# A two-helix minibinder against a DUF7674 protein

The surface this binder covers belongs to a DUF7674 domain-containing protein from Bacteroidota. It is mostly helical, with isoleucines and a phenylalanine exposed among serines, a threonine and charged side chains. All structures and binding effects described here come from computation, with nothing measured at the bench.

Target sequence: MRNQVKTASSKAIQFAEITKNLIRKGNIARAKRCLGIAEQMLKSGNAETKNAISNIYVFSVSTFMEIHKCTIANLFPPMLRKEYIAQVNASGV

Starting binder sequence: SPEREREIARVAPLIEELAKLFIKYVQLHAAAMKTDKPLAKAVGKKVNALGKIIRKLRKRLRELYAQ

Folding the sequences together gives this model.
């Protein structure tokens, strides 16, 4: 096992950590840029990438935002916001 | 209210710890999918169950914030 190629899951975990750290530092401009990149990956990525952004990135970042009473959740671009709302509603009715 | 804040203080750290565990199971599931399909299936069930628990706790947290 020579090549340490990051999986979509591993990349999404790292990217979520980067985004959360930027929010912690108050660097909202760069956090928005990260959210924009994740938005494009959810919109146009392959199935593996879309699943990683949905199940890991959105889950992790939105969990962080909720825990910390963060109003930044309104800064989710449209596809990320739609996914977040779907996750919120998936706990049943 | 002091009761609301105490409940938030109880629930929020629990969600955080469970979310860390969830991510570890997601990584294990992804790795197992490559080499051990029966293990991947078993881990996948744990991922789903843990996800359900976390979503319920997050719903509770959102309700507490709305009070």
């Amino acid at each position: 096992m020579r090549n340490q190629v990051k999986t979509a899951s591993s990349k999404a975990i790292q990217f979520a950590e980067i985004t959360k750290n930027l929010i912690r530092k108050g660097n909202i401009a760069r956090a928005k840029r990260c959210l924009g990149i994740a938005e494009q990956m959810l919109k146009s990525g392959n199935a593996e990438t879309k699943n990683a952004i949905s199940n890991i990135y959105v889950f992790s970042v939105s969990t962080f935002m909720e825990i910390h009473k963060c109003t930044i959740a309104n800064l989710f671009p449209p596809m990320l916001r739609k996914e977040y709302i779907a996750q919120v509603n998936a706990s049943g009715v | 209210s002091p009761e609301r804040e105490r409940e938030i203080a109880r629930v929020a750290p629990l969600i955080e710890e469970l979310a860390k565990l969830f991510i570890k199971y997601v990584q294990l599931h992804a790795a197992a999918m490559k080499t051990d399909k029966p293990l991947a299936k078993a881990v996948g069930k744990k991922v789903n169950a843990l996800g359900k628990i976390i979503r319920k706790l997050r719903k509770r947290l959102r309700e507490l914030y709305a009070q």

The binder has 67 residues. Its first helix meets target Ile13, Ile56, Phe59 and Ile67, while its second runs along the stretch from Phe59 to Lys69 and reaches the target's C-terminal region. Each design adds one mutation to the baseline, meaning the best binder so far, and is compared with it.

## The rim and the Phe59 patch

K46I replaces a lysine on binder helix 2 that has no lasting contact with the target. With this mutation, the binder is predicted to grip the target better, and it becomes the baseline. Ile46 makes no lasting contact either, although binder Arg55 now rests against target Phe59. The effect may be indirect, since the contacts offer no clear explanation.

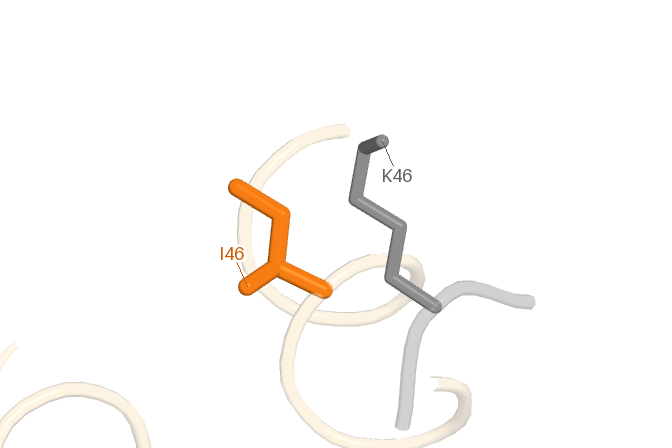
K46I, with the old side chain gray and the new one orange; target residues, blue in the close-ups, are here too distant to draw. Here and below, any dashes link polar atoms that lie close in one sampled model; the text counts only contacts that most of the models share.

Q27M changes a helix 1 glutamine that lies against target Ile13. Should the binder carry it, its predicted affinity holds steady, so the baseline keeps Gln27. Methionine also touches Ile13, which suggests that a more hydrophobic side chain adds little to this contact.

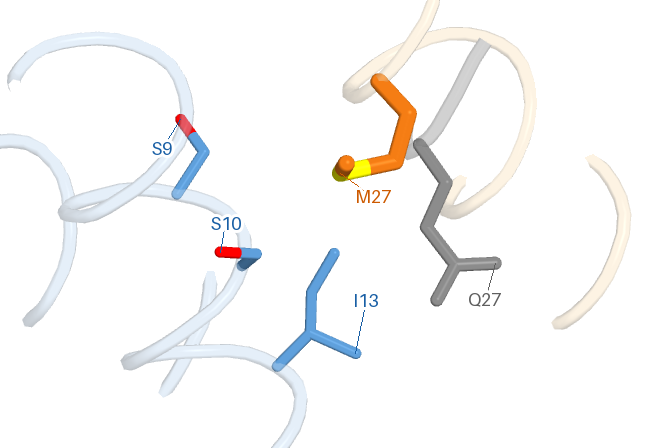
Q27M beside target Ser9, Ser10 and Ile13.

I54V removes a methyl group from a helix 2 isoleucine that touches target Phe59. The binder bearing it is predicted to stick better than the baseline, and Val54 is carried forward. Valine still touches Phe59, and binder Ala19 and Ile23 now join it. Binder Arg55 moves from Phe59 to target Ala90, while binder Arg58 loses its packing against target Ser62 and binder Tyr65 a hydrogen bond to the target's Glu66 backbone. Valine's shape may let both helices settle around the ring more comfortably than isoleucine's does.

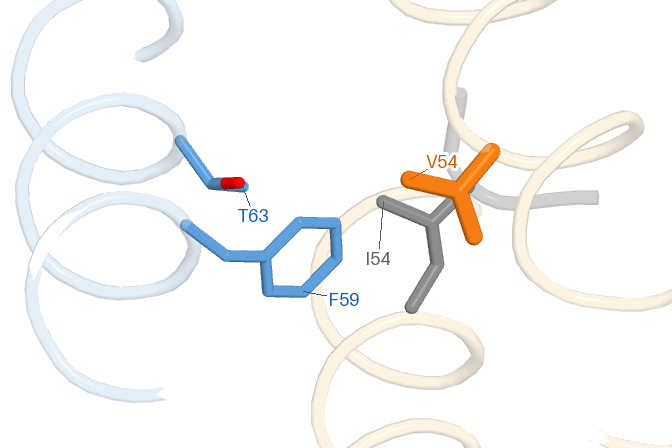
I54V with target Phe59 and Thr63.

L18N puts a polar amide in place of a helix 1 leucine with no regular partner on the target. With L18N, the modelled grip is about the same, and the baseline stands. Asn18 also stays out of the interface, probably explaining why the change matters so little.

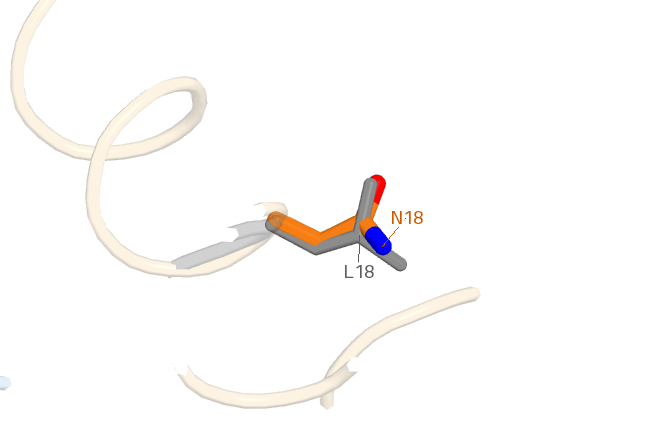
L18N, with no target residue near enough to draw.

## Ile67 and the edges of the site

A12I enlarges a helix 1 alanine that only grazes target Ile67. Should the binder carry A12I, its affinity is expected to rise, so the mutation joins K46I and I54V in the baseline. Ile12 sits firmly against Ile67, and binder Ile23 gains a contact with target Ser60. The larger side chain probably covers hydrophobic surface that alanine's methyl group can hardly reach.

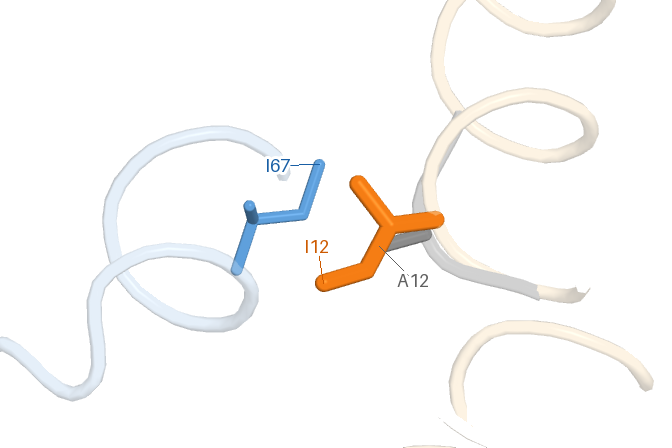
A12I next to target Ile67.

N48Q lengthens a helix 2 asparagine that has no persistent target contact. In the prediction, this binder sticks as well as the baseline, which stays unchanged. Gln48 finds no partner either, and binder Ile23 loses touch with target Ser60. The extra reach seems to bring nothing useful within range.

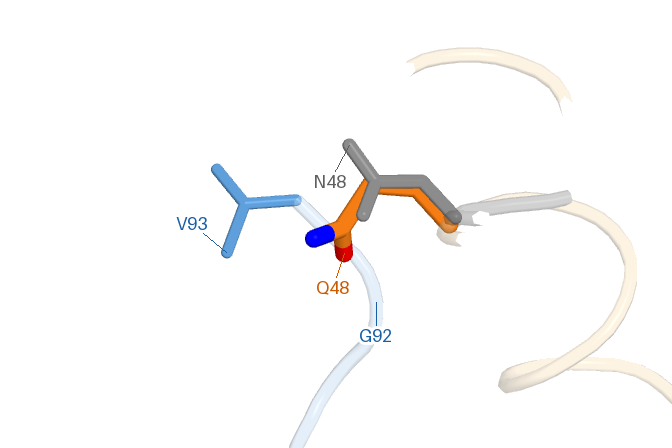
N48Q near target Gly92 and Val93.

K34H replaces the helix 1 lysine that forms a salt bridge with target Glu48. With histidine there, the computed grip is about the same, and Lys34 stays. His34 makes no stable target contact, so the bridge appears dispensable. Exposed charge pairs often contribute little because water solvates both partners well when they are apart.

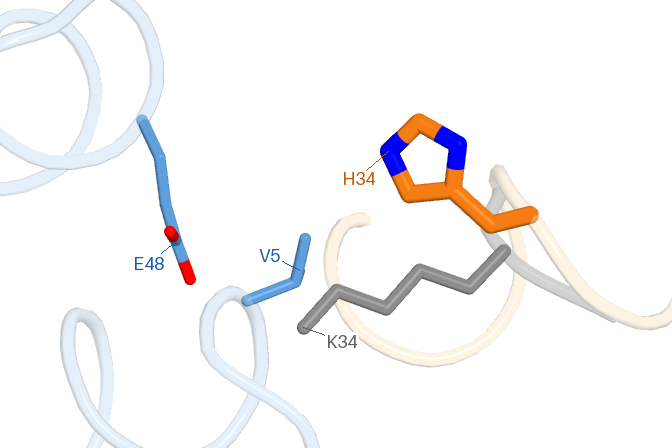
K34H with target Val5 and Glu48.

Y65D changes a helix 2 tyrosine that hydrogen-bonds to the backbone of target Ile67 and leans against target Lys69. Should the binder carry Y65D, its predicted affinity falls, and the mutation is set aside. Asp65 forms a salt bridge with Lys69, and binder Arg4 no longer sits close to that like charge. Binder Arg58 gains packing against target Ser62, while Ile23 loses target Ser60. The more favorable charge arrangement apparently cannot repay the loss of the ring and its backbone hydrogen bond.

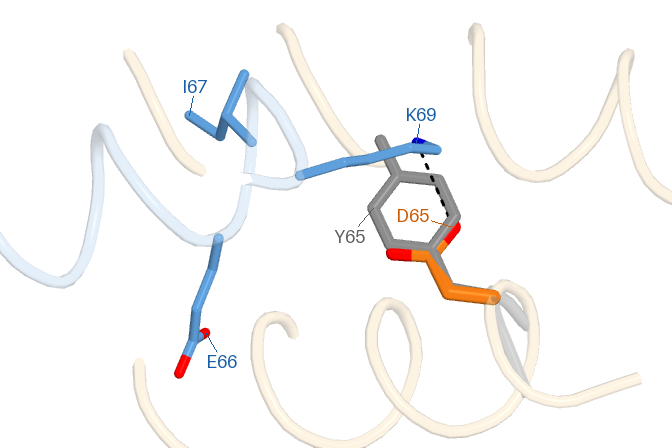
Y65D alongside target Glu66, Ile67 and Lys69.

## Ile13, Phe59 and the target's tail

Q27V shortens binder Gln27, which in the current baseline touches target Ser9 and Ile13. The binder bearing it is modelled to stick as well as the baseline, and the change is not kept. Val27 retains Ser9 but not Ile13, and binder Ile23 slips off target Ser60. Reaching Ile13 from position 27 seems to be worth little.

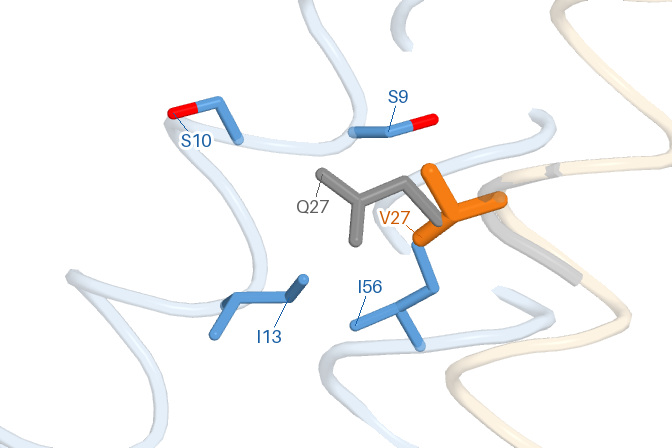
Q27V among target Ser9, Ser10, Ile13 and Ile56.

V54L enlarges the binder valine resting against target Phe59. With leucine, the binder is predicted to grip about the same, so Val54 remains. Leu54 keeps the Phe59 contact, while binder Ile23 loses target Ser60. Leucine is as large as the original isoleucine, so valine's earlier advantage probably reflects shape more than size alone.

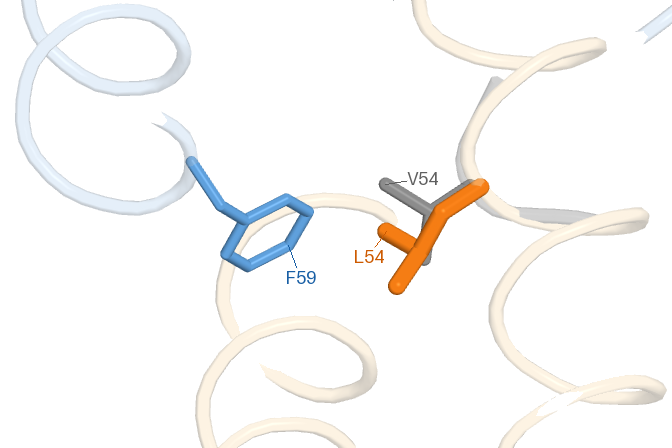
V54L against target Phe59.

N48H puts an imidazole ring in place of binder Asn48, which has no regular target partner. Should the binder carry it, its computed affinity holds steady, and the baseline is retained. Like glutamine, histidine forms no lasting contact, consistent with a position outside the working interface.

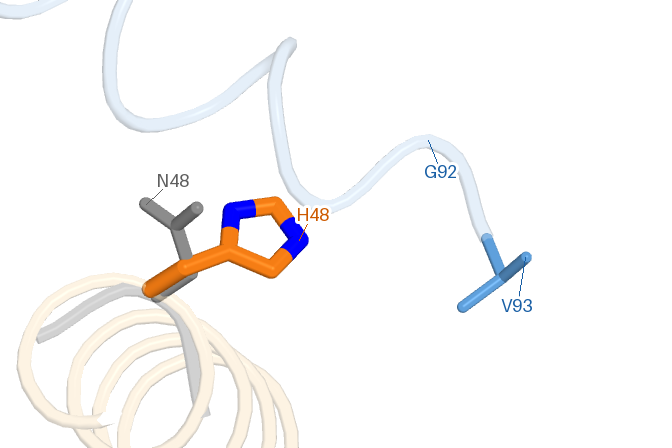
N48H near target Gly92 and Val93.

K52N shortens a helix 2 lysine that lies against Gly92 in the target's tail. This binder is expected to stick as well as the baseline, which keeps Lys52. Asn52 merely brushes Gly92, and binder Ile23 parts from target Ser60. Contact with a glycine near the chain end probably buries too little surface to matter much.

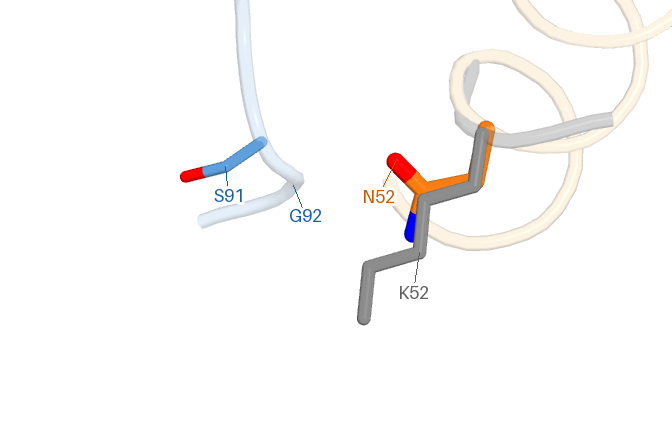
K52N beside target Ser91 and Gly92.

## Around Thr63 and Glu66

R58Y replaces a helix 2 arginine that hydrogen-bonds to target Ser62 and Thr63, lies along Thr63 and forms a salt bridge with Glu66. With R58Y, the predicted grip is far worse, and Arg58 stays. Tyr58 hydrogen-bonds to Thr63 and touches both Thr63 and Glu66, but the salt bridge and Ser62 bond are gone. Binder Arg62 also loses its packing against target Glu66 and Val88, as does Ile23 against target Ser60.

New contacts from binder Val26 to target Asn55 and from binder Arg55 to target Gln87 do not compensate. A rigid, neutral ring probably cannot replace a flexible side chain that supplies both positive charge and hydrogen-bond donors.

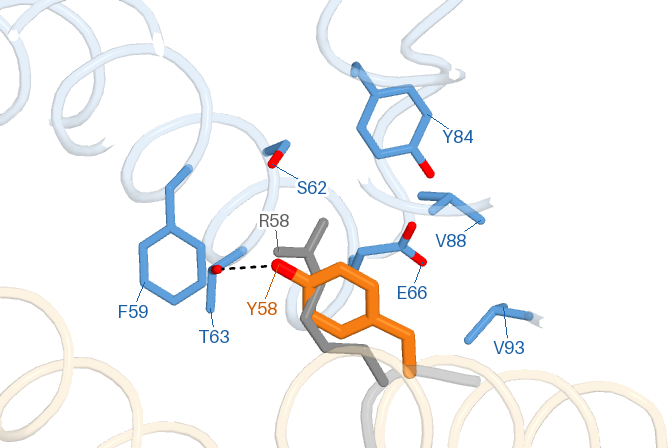
R58Y with target residues including Ser62, Thr63, Glu66 and Val88.

I15Y introduces an aromatic ring where a helix 1 isoleucine meets target Ile67. The binder bearing it is predicted to stick far worse than the baseline, so it is dropped. Tyr15 touches target Thr63, Glu66 and Ile67 and hydrogen-bonds to Glu66. On helix 2, Arg58 shifts its packing from Thr63 to Glu66, Leu61 moves from Ile67 to Glu66, and Arg62 trades packing against Glu66 for a hydrogen bond to target Tyr84. The bulky ring seems to win its contacts by crowding its neighbors out of better ones.

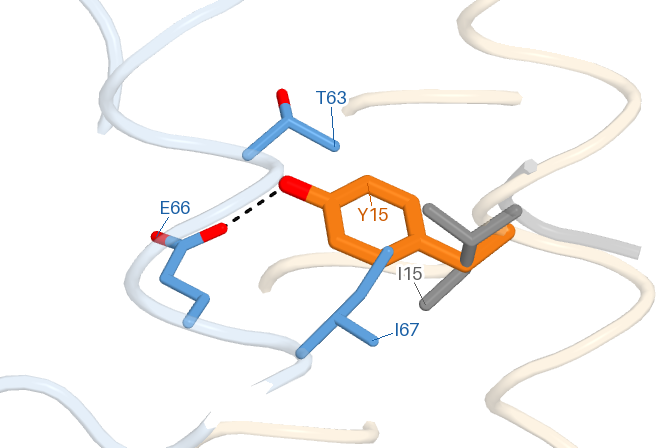
I15Y with target Thr63, Glu66 and Ile67.

## Across the middle of the interface

I23N places an amide where a helix 1 isoleucine touches target Ile13, Phe59 and Ser60. Should the binder carry it, its modelled affinity falls, and Ile23 is retained. Asn23 reaches only Ile13, and the pose shifts: binder Ala19 leaves Phe59, and the bridge from binder Lys34 to target Glu48 breaks. Binder Val26 picks up Ile13, Arg55 touches Phe59, and Arg58 hydrogen-bonds to the Phe59 backbone. The likely cost is putting a polar group against hydrophobic surface that isoleucine covers well.

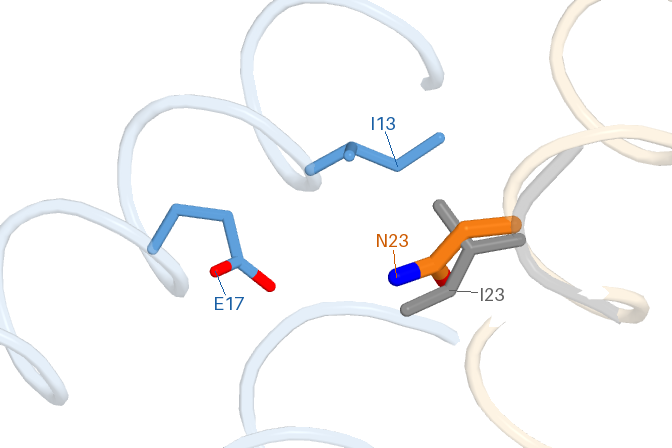
I23N near target Ile13 and Glu17, with the old binder superimposed on the new pose.

R58P swaps out the binder arginine that engages target Ser62, Thr63 and Glu66. With proline, the binder is computed to grip far worse, and the baseline stands. Pro58 only rests against Glu66, without the hydrogen bonds or salt bridge. Among other shifts, binder Arg62 loses target Val88 and binder Arg55 gains target Phe59. As with tyrosine, losing arginine's polar network is the probable cause, and proline may also distort the helix.

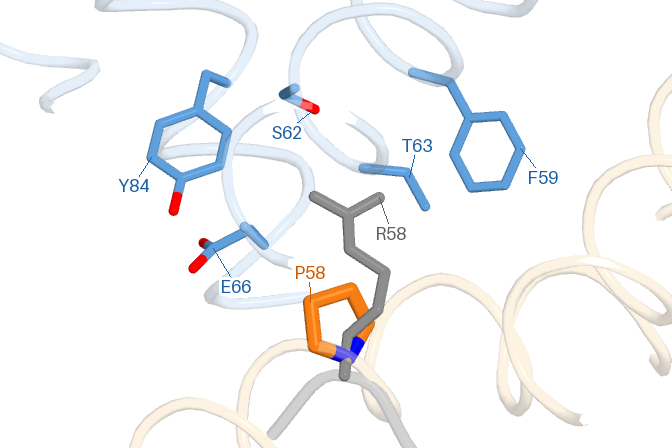
R58P with target Phe59, Ser62, Thr63, Glu66 and Tyr84.

## Ser10, Asn55 and the periphery

Q27K adds a positive charge where binder Gln27 touches target Ser9 and Ile13. The binder bearing it is predicted to stick as well as the baseline, and it is not adopted. Lys27 keeps those contacts and adds a hydrogen bond to target Ser10. That bond may simply replace one to water, leaving this position as indifferent to lysine as to methionine or valine.

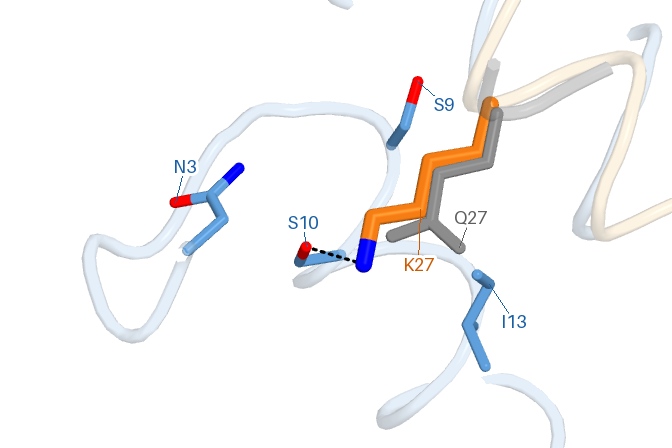
Q27K with target Asn3, Ser9, Ser10 and Ile13.

F22R replaces a helix 1 phenylalanine that sits against target Phe59. Should the binder carry F22R, its affinity is expected to hold steady, and Phe22 stays. Arg22 still touches Phe59 and hydrogen-bonds to the backbone of target Asn55. Binder Tyr65 gains packing against target Ile67, while Ile23 loses target Ser60. Arginine's long chain and flat tip can lie against an aromatic ring, which may explain the even trade.

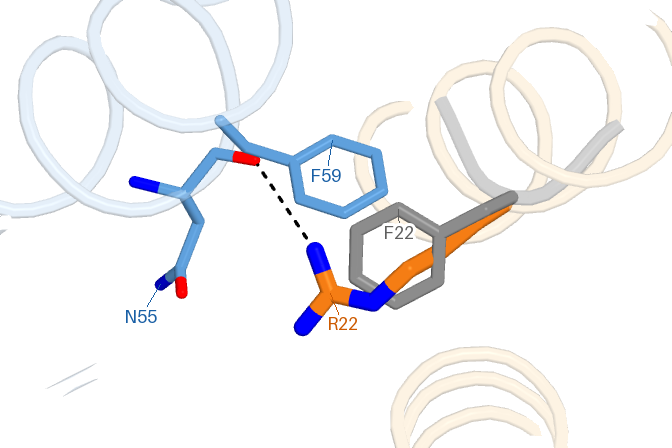
F22R beside target Asn55 and Phe59.

N48E introduces a negative charge at binder Asn48, which lacks a steady target contact. With N48E, the predicted grip is about the same, and the baseline is unchanged. The glutamate also finds no partner, suggesting again that the target scarcely senses this position.

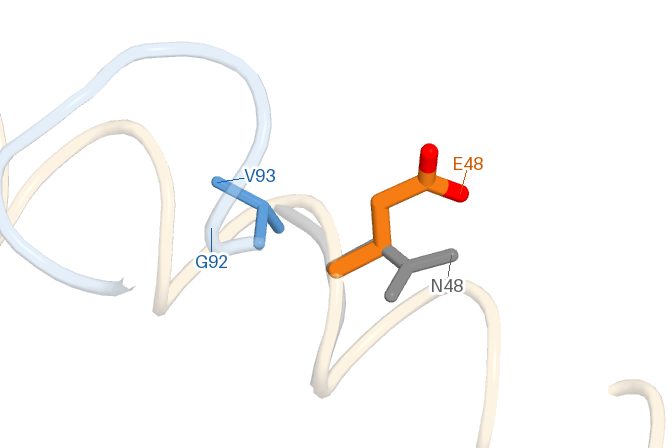
N48E near target Gly92 and Val93.

## The whole interface

The best design combines A12I, K46I and I54V. It is predicted to bind far better than the starting binder, and its interface is modelled with confidence.

Final binder sequence: SPEREREIARVIPLIEELAKLFIKYVQLHAAAMKTDKPLAKAVGKIVNALGKIVRKLRKRLRELYAQ

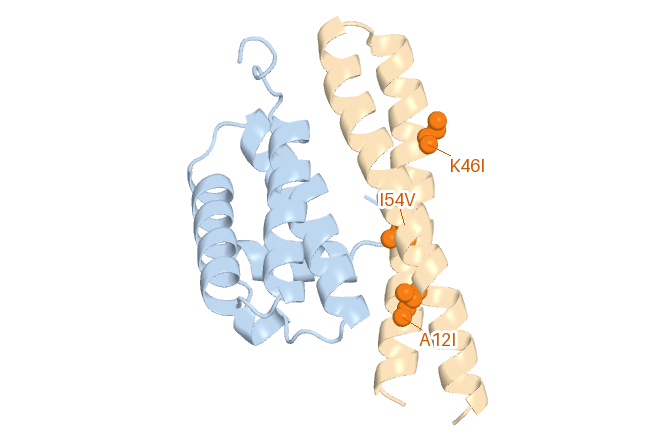
The final complex, with the target pale blue, the binder pale orange and the side chains that differ from the start as orange spheres.

The predictions favor well-fitted hydrophobic cover for target Ile67 and Phe59. Binder isoleucines at 12 and 15 suit Ile67. Phe59 is well served by valine or leucine at binder position 54 and by Ile23, which also reaches target Ile13. Either phenylalanine or arginine works at binder position 22. Isoleucine is favored over lysine at 46, for reasons the contacts leave open.

On the polar side, the predictions strongly favor binder Arg58 facing target Ser62, Thr63 and Glu66, and they prefer Tyr65 to aspartate beside the target's Ile67 backbone and Lys69. Binder positions 18, 27, 34, 48 and 52 tolerate the substitutions tried. The changes to avoid are tyrosine or proline at 58, a bulky ring at 15, a small polar residue at 23, and trading Tyr65 for a salt bridge.